A phenylalanine on a helix, next to the open edge of a β-sheet, marked the binding site on the target, the protein component of bacterial ribonuclease P. All structures and outcomes here were computed by a predictive model, and none was tested experimentally.

Target: MHNLKTDSDFSFKKENRIKSKNAFQIVYKTGRSVVDSMSVMYVLANDEKNIKIGFAVGKKMGNAVVRNRVKRLMREVFRHRRSELKDSIHIIWVARKKLIAADIYTYDRIFMRLAKRAGILK

Starting binder, 67 residues: DDNEPMVLVPFNPETDDLNKALDELMQILFERVDPSRIKRIVEVGIYEVEWDGEDSKYILVLFVELN

Backbone model:
Amino acid sequence: MHNLKTDSDFSFKKENRIKSKNAFQIVYKTGRSVVDSMSVMYVLANDEKNIKIGFAVGKKMGNAVVRNRVKRLMREVFRHRRSELKDSIHIIWVARKKLIAADIYTYDRIFMRLAKRAGILK
Amino acid sequence: DDNEPMVLVPFNPETDDLNKALDELMQILFERVDPSRIKRIVEVGIYEVEWDGEDSKYILVLFVELN
């Protein structure tokens, strides 16, 4: 039985890492943010027929267990909602302090609200 | 944008100069908003970012409130 991490090897080939770095730099200079009290969503259109997303949590928001839980919940929401998003976008979803202790339904509600405001829903 | 814009830059705390990164953040912020509208700094902080299941790099975040 193959390892569940097979997809991650594919996404971090040498060419993809260079592209990912460049796309990340472009997002912070040309992307637009939508903000609420619980999180920030940073978005930019790209040329590829895909969605690339980064999950951001502050170093001071908790220990590694807390931060890993935040990123896991964010990833789970994205996996659930991906089919409802336009493609050809780069996203950075940034947790604010109030999101840390929230349940997954709150994560989902905030994600979809910000995605709607960002204009990235199908 | 909102009254609470956020700007960010890539930042490697082991290799990058914090003062340079802050200057770059301020340049990006001033390209997007009139400095006279900045009411206060809400947050300056280092965030870790996970991309596609790989351990990620860091960003330096600046979050401000506007009038």
């Amino acid at each position: 039985m193959h390892n569940l991490k097979t997809d991650s090897d594919f996404s971090f080939k040498k060419e993809n890492r260079i592209k990912s770095k460049n796309a990340f730099q472009i997002v912070y200079k040309t992307g637009r943010s939508v903000v609420d009290s619980m999180s920030v969503m940073y978005v930019l259109a790209n040329d590829e027929k895909n969605i690339k997303i980064g999950f951001a949590v502050g170093k001071k928001m908790g220990n590694a267990v807390v931060r890993n839980r935040v990123k896991r919940l964010m990833r789970e929401v994205f996996r659930h909602r991906r089919s409802e998003l336009k493609d050809s976008i780069h996203i950075i979803w940034v947790a604010r302090k109030k999101l840390i202790a929230a349940d997954i339904y709150t994560y989902d509600r905030i994600f979809m609200r910000l995605a709607k405001r960002a204009g990235i829903l199908k | 944008d909102d009254n609470e814009p956020m700007v960010l830059v890539p930042f490697n705390p082991e290799t990058d100069d914090l003062n340079k990164a802050l200057d770059e953040l301020m340049q990006i912020l001033f390209e997007r908003v009139d400095p006279s509208r900045i009411k206060r700094i809400v947050e300056v902080g280092i965030y870790e970012v996970e991309w596609d299941g790989e351990d990620s790099k860091y960003i330096l975040v600046l979050f401000v409130e506007l009038n």

The binder's second strand paired with target F55, V57 and K59, while its first strand lay against target Y28 and Y42. Each design made swaps in the baseline, the best binder up to that point.

## Design 1: positions 47, 58 and 63

The swaps were Y47→P, Y58→W and F63→V. Y47, in the second strand, had packed against target A56, V57, G58, M61 and V94. In the third strand, Y58 had touched target K59, and F63 target V35 and R96. Predicted affinity decreased sharply, and no reliable pose emerged. Proline may have disrupted the pairing strand, though its effect was not isolated.

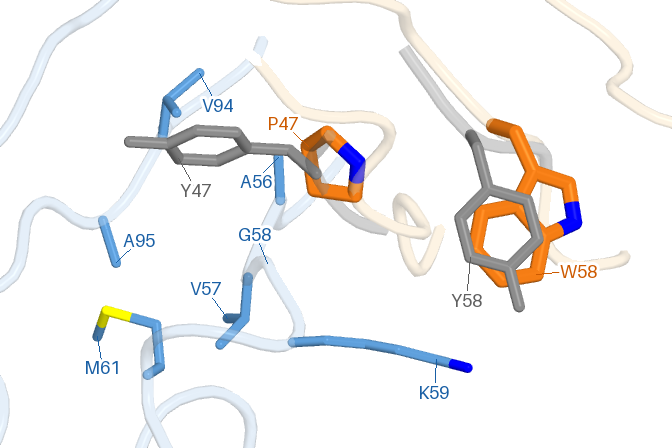
Y47→P and Y58→W near target A56, V57, K59 and M61, with old side chains gray, new ones orange and target residues blue. The close-ups each come from a single predicted structure, whose polar contacts are dashed; the discussion ignores those that don't recur across predictions.

## Design 2: position 6

M6→Y replaced a first-strand methionine that rested on target V40, Y42 and V94. This design was predicted to bind more weakly. Tyrosine reached target S33 and V35 but lost V94 and the backbone hydrogen bond to Y42, suggesting that the rigid ring fitted poorly.

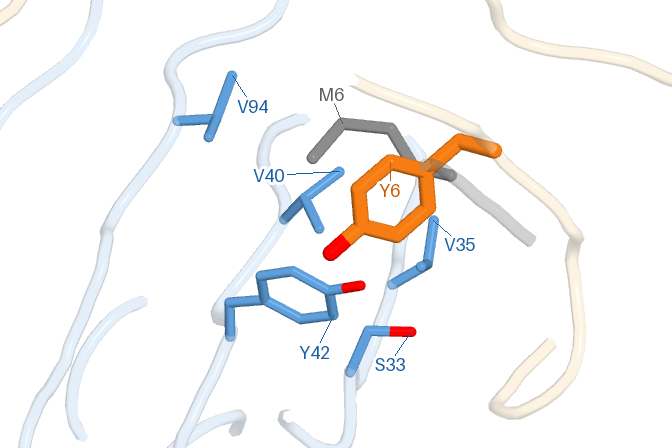
M6→Y with target S33, V35, V40, Y42 and V94.

## Design 3: positions 9, 56 and 63

V9→I, S56→G and F63→L came together. First-strand V9 had touched target Y28, F63 had lain on target V35 and R96, and loop residue S56 had no lasting contact. Predicted affinity increased, making this the baseline. I9 kept the Y28 contact, G56 stayed free and L63 only grazed R96, so the contacts did not explain the gain.

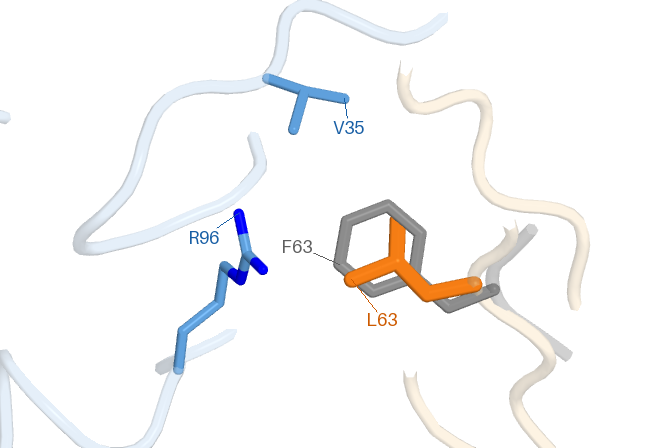
F63→L with target V35 and R96.

## Design 4: positions 10 and 55

P10→A changed a first-strand residue lying on target F24, Q25 and Y28, and D55→Q a loop residue salt-bridged to target K71. Predicted affinity was essentially unchanged, and the baseline stood. A10 still touched F24 and Q55 hydrogen-bonded to K71, which perhaps sufficed.

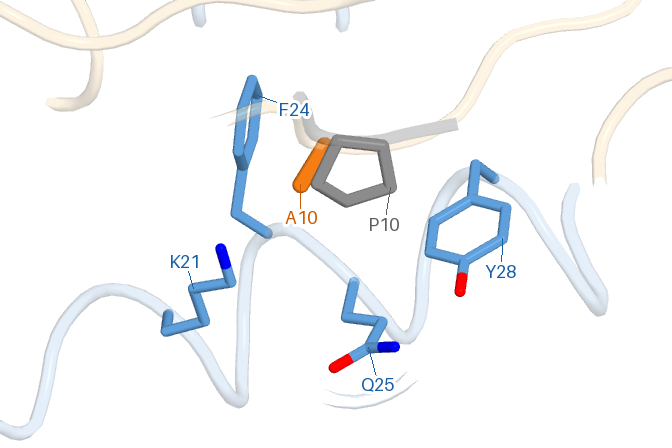
P10→A with target F24, Q25 and Y28.

## Design 5: position 43

E43→D shortened a second-strand acid that had only brushed target M61. The design was predicted to bind about as tightly and was not kept. D43 formed a salt bridge with target K60, and binder V44 a backbone hydrogen bond to it. Such peripheral bonds may barely repay the water they displace.

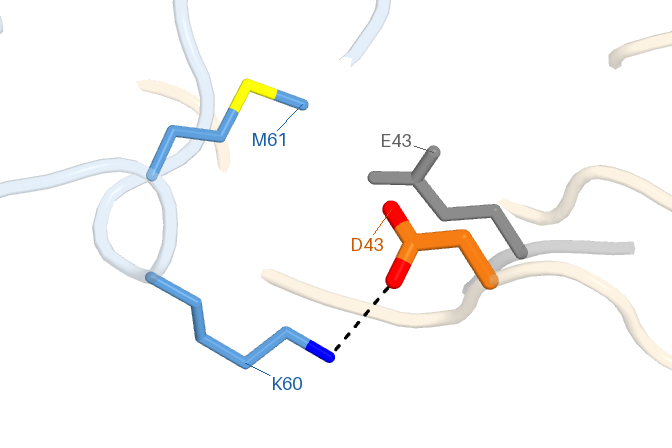
E43→D with target K60 and M61.

## Design 6: position 32

R32→K altered a helix residue hydrogen-bonded to the backbone of target Y28 and K29. Predicted affinity held level, leaving the baseline in place. Lysine only skimmed target Y28, G31 and Y42, so arginine's bonds appeared dispensable.

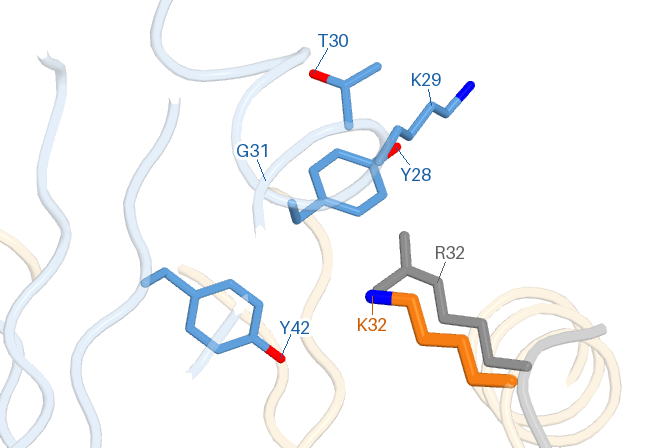
R32→K with target Y28, K29, G31 and Y42.

## Design 7: positions 4 and 54

Two loop acids changed in E4→R and E54→Y. E4 had a salt bridge with target R96, and E54 had no stable partner. The result was predicted to bind far more weakly. R4 packed on target V35 but put a positive charge beside R96, while Y54 found no partner. Repulsion was a plausible cause, although the swaps were not separated.

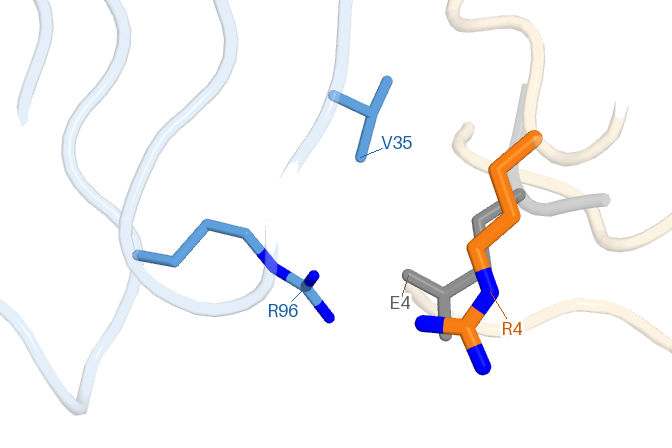
E4→R with target V35 and R96.

## Design 8: position 9

I9→M exchanged the branched first-strand side chain resting on target Y28 for a flexible one. Predicted affinity hardly moved, and isoleucine stayed. Methionine made only a glancing contact with Y28, implying that close packing here mattered little.

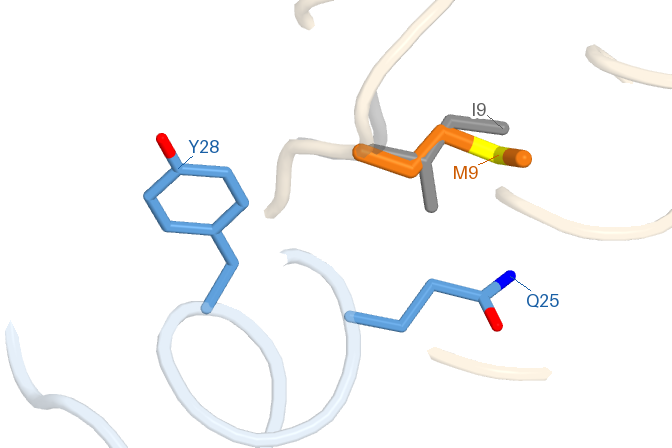
I9→M with target Q25 and Y28, the old binder overlaid on the new pose.

## Design 9: position 53

G53→E added an acid to the loop after the second strand, where glycine had no persistent target contact. A large decrease in predicted affinity followed. E53 gained a salt bridge with target R75, but binder W51 lost target K52 and H90, and binder E48 no longer packed on target V57. The loop probably needed glycine's backbone freedom to seat the strand.

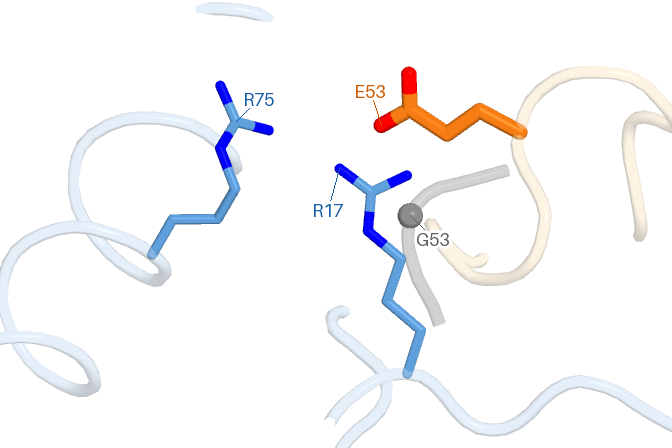
G53→E with target R17 and R75, the old binder overlaid on the new pose.

## Design 10: positions 6 and 32

M6→L accompanied R32→K. M6 had packed on target V40 and V94, and R32 had bonded to the backbone of target Y28 and K29. The pair was predicted to bind more tightly and became the baseline.

L6 packed on target V40 and Y42, with a backbone hydrogen bond to S33, while K32 touched target K29 and bonded to the G31 backbone. Binder D1 gained a salt bridge with target R117 as binder E4 lost its own with R96. Since R32→K alone had been neutral, leucine's compact fit was the likelier source of the gain, alone or together with lysine.

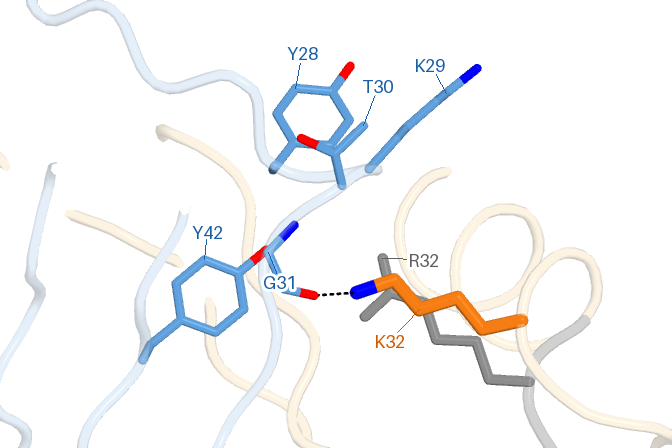
R32→K with target Y28, K29, G31 and Y42.

## Design 11: position 47

Y47→V removed the second-strand ring spanning target A56, V57, G58, M61 and V94. Predicted affinity decreased. Valine could not reach M61 or V94, binder I46 lost its backbone pairing with target K59, and binder E48 lost its salt bridge to target R67. The large ring seemed to hold this end of the strand in place.

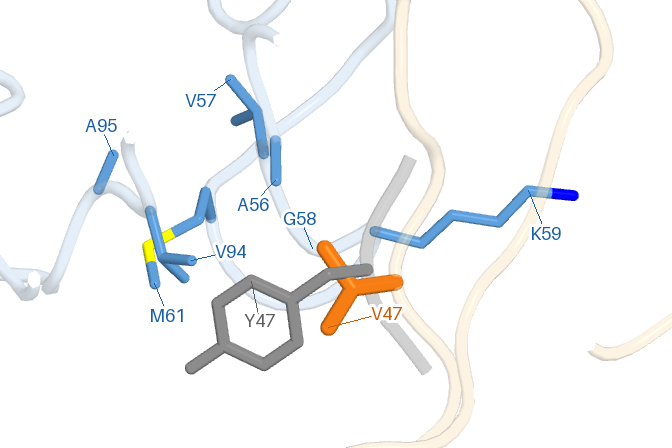
Y47→V with target A56, V57, G58, M61 and V94.

## Design 12: positions 6 and 24

L6→P was paired with E24→D. L6 had bonded to target S33 and packed on V40 and Y42, whereas E24, on the helix, only brushed target Y28. The design was predicted to bind much more weakly. P6 kept the packing but bonded to Y42 instead of S33, D24 lost contact, and binder D1 released target R117. Proline's constrained backbone may have distorted the strand, though aspartate could also have destabilized the helix.

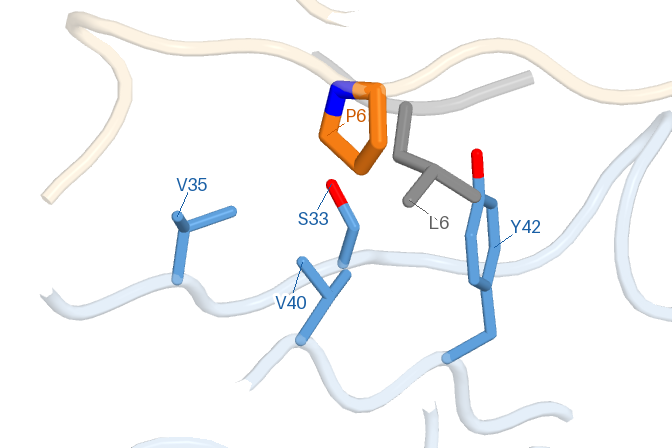
L6→P with target S33, V35, V40 and Y42.

## Design 13: position 57

K57→Y replaced a third-strand lysine that leaned on target F24. Predicted affinity increased, and the swap entered the baseline. Tyrosine covered target K19, A23 and F24, while binder P10 gained target K21 and I26, and binder P13 reached target I18. The ring likely buried more surface, and removing a positive charge near target lysines may have helped.

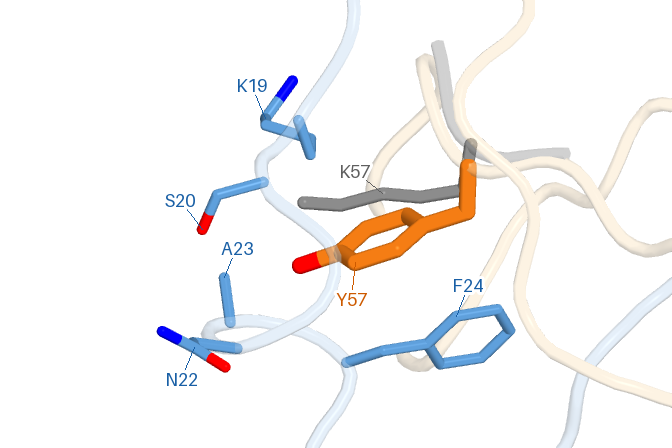
K57→Y with target K19, A23 and F24.

## Design 14: positions 9, 14 and 47

The swaps were I9→V, E14→S and Y47→H. I9 had touched target Y28, loop residue E14 target I18, and Y47 the patch including target M61 and V94. Predicted affinity decreased steeply. The pose shifted, V9 and S14 lost contact, and H47 retained only target V57 and G58. Like valine, histidine may have been too small for the patch, but the other swaps could have contributed.

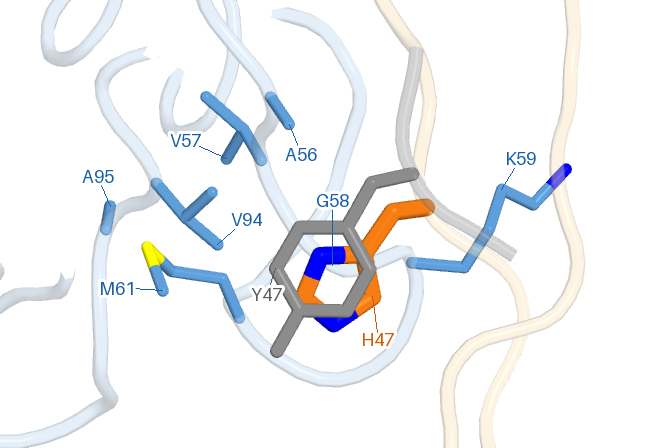
Y47→H with target V57, G58, M61 and V94.

## Design 15: positions 11, 14 and 50

F11→L and E14→M changed loop residues that grazed target K21 and packed on target I18, respectively. E50→M changed a second-strand acid paired with target F55 and salt-bridged to R75. This combination was predicted to bind far more weakly. In a shifted pose, L11 and M14 scarcely met the target. M50 kept the backbone pairing and touched target K71, but the missing R75 bridge was one likely cost.

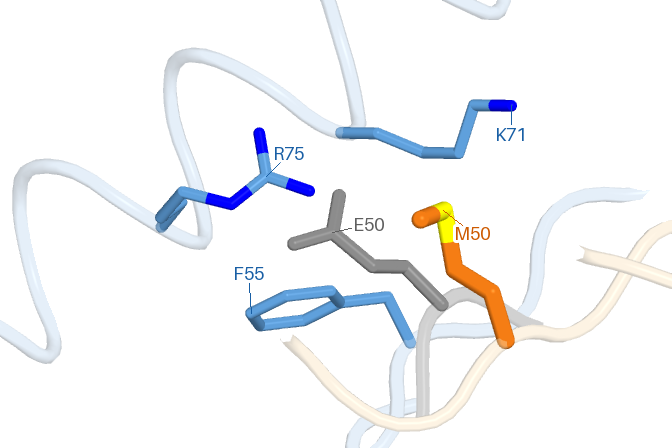
E50→M with target F55, K71 and R75.

## Design 16: positions 13 and 51

P13→Q came with W51→F. Loop residue P13 had touched target I18. W51, in the second strand, had nestled among target F24, I26, L44, K52, I53, G54 and I92, hydrogen-bonding to the F24 backbone. Predicted affinity decreased. Q13 bonded to target K59, while F51 gained target H90 but lost I26, L44 and the hydrogen bond. Tryptophan's size and ring NH probably suited this pocket, although losing proline may also have mattered.

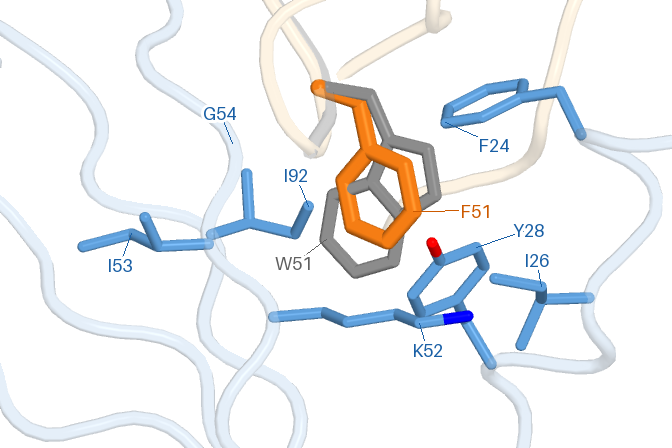
W51→F with target F24, I26, I53, G54 and I92.

## Design 17: positions 50, 55 and 57

E50→A, D55→E and Y57→F were combined. E50 had bridged to target R75, D55 had bonded to target K19 and K71, and Y57 had covered target K19, A23 and F24. Predicted affinity decreased greatly. A50 kept only its backbone pairing, E55 lost both bonds, and F57 lay on target S20 and F24. The lost R75 bridge echoed design 15, though neither design isolated it.

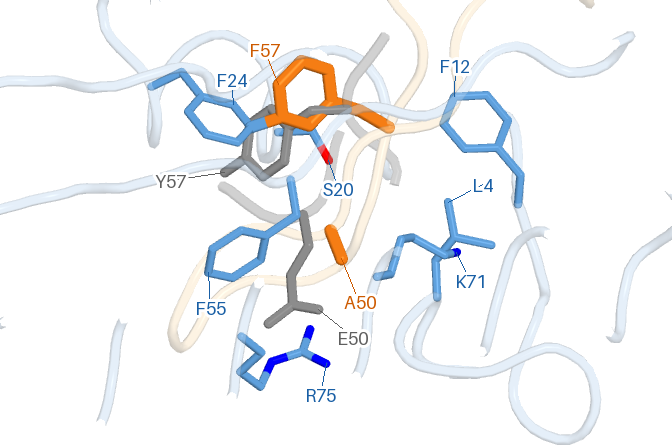
E50→A and Y57→F with target S20, F24, F55, K71 and R75.

## The resulting binder

Design 13 was the best overall, carrying M6→L, V9→I, R32→K, S56→G, K57→Y and F63→L. It had a confidently modelled interface and was predicted to bind far more tightly than the starting binder.

Final sequence: DDNEPLVLIPFNPETDDLNKALDELMQILFEKVDPSRIKRIVEVGIYEVEWDGEDGYYILVLLVELN

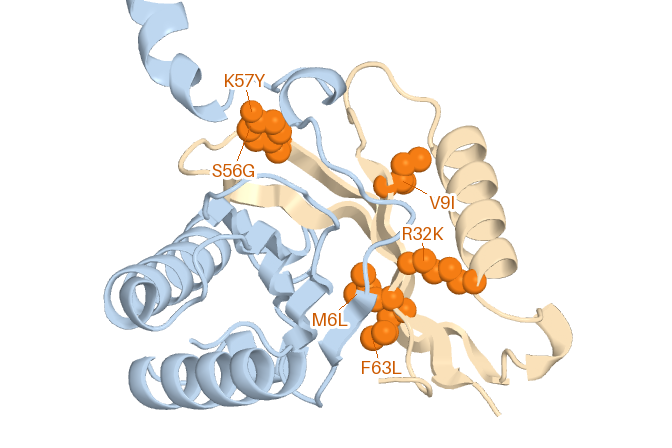
The final complex, with the target pale blue, the binder pale orange and side chains that differ from the start as orange spheres.

## What the target wanted

The predictions favored a binder strand paired with target F55, V57 and K59 and held by large aromatic residues: Y47 against target M61 and V94, and W51 in the pocket beside target F24. They also favored tyrosine at binder position 57 over target A23 and F24, and a compact aliphatic residue such as L6 on target V40 and Y42.

Acids appeared to suit the basic surroundings, with binder E48 facing target R67 and K71, and binder E50 facing target R75. However, E48 was never varied, and E50 changed only alongside other swaps.

The models argued against valine at binder position 47, tyrosine at 6 and glutamate in place of G53. Less directly, they disfavored proline at 6 or 47 and a positive charge beside target R96. Binder positions 9, 32 and 43 tolerated similar residues, and an extra salt bridge did not by itself increase predicted affinity.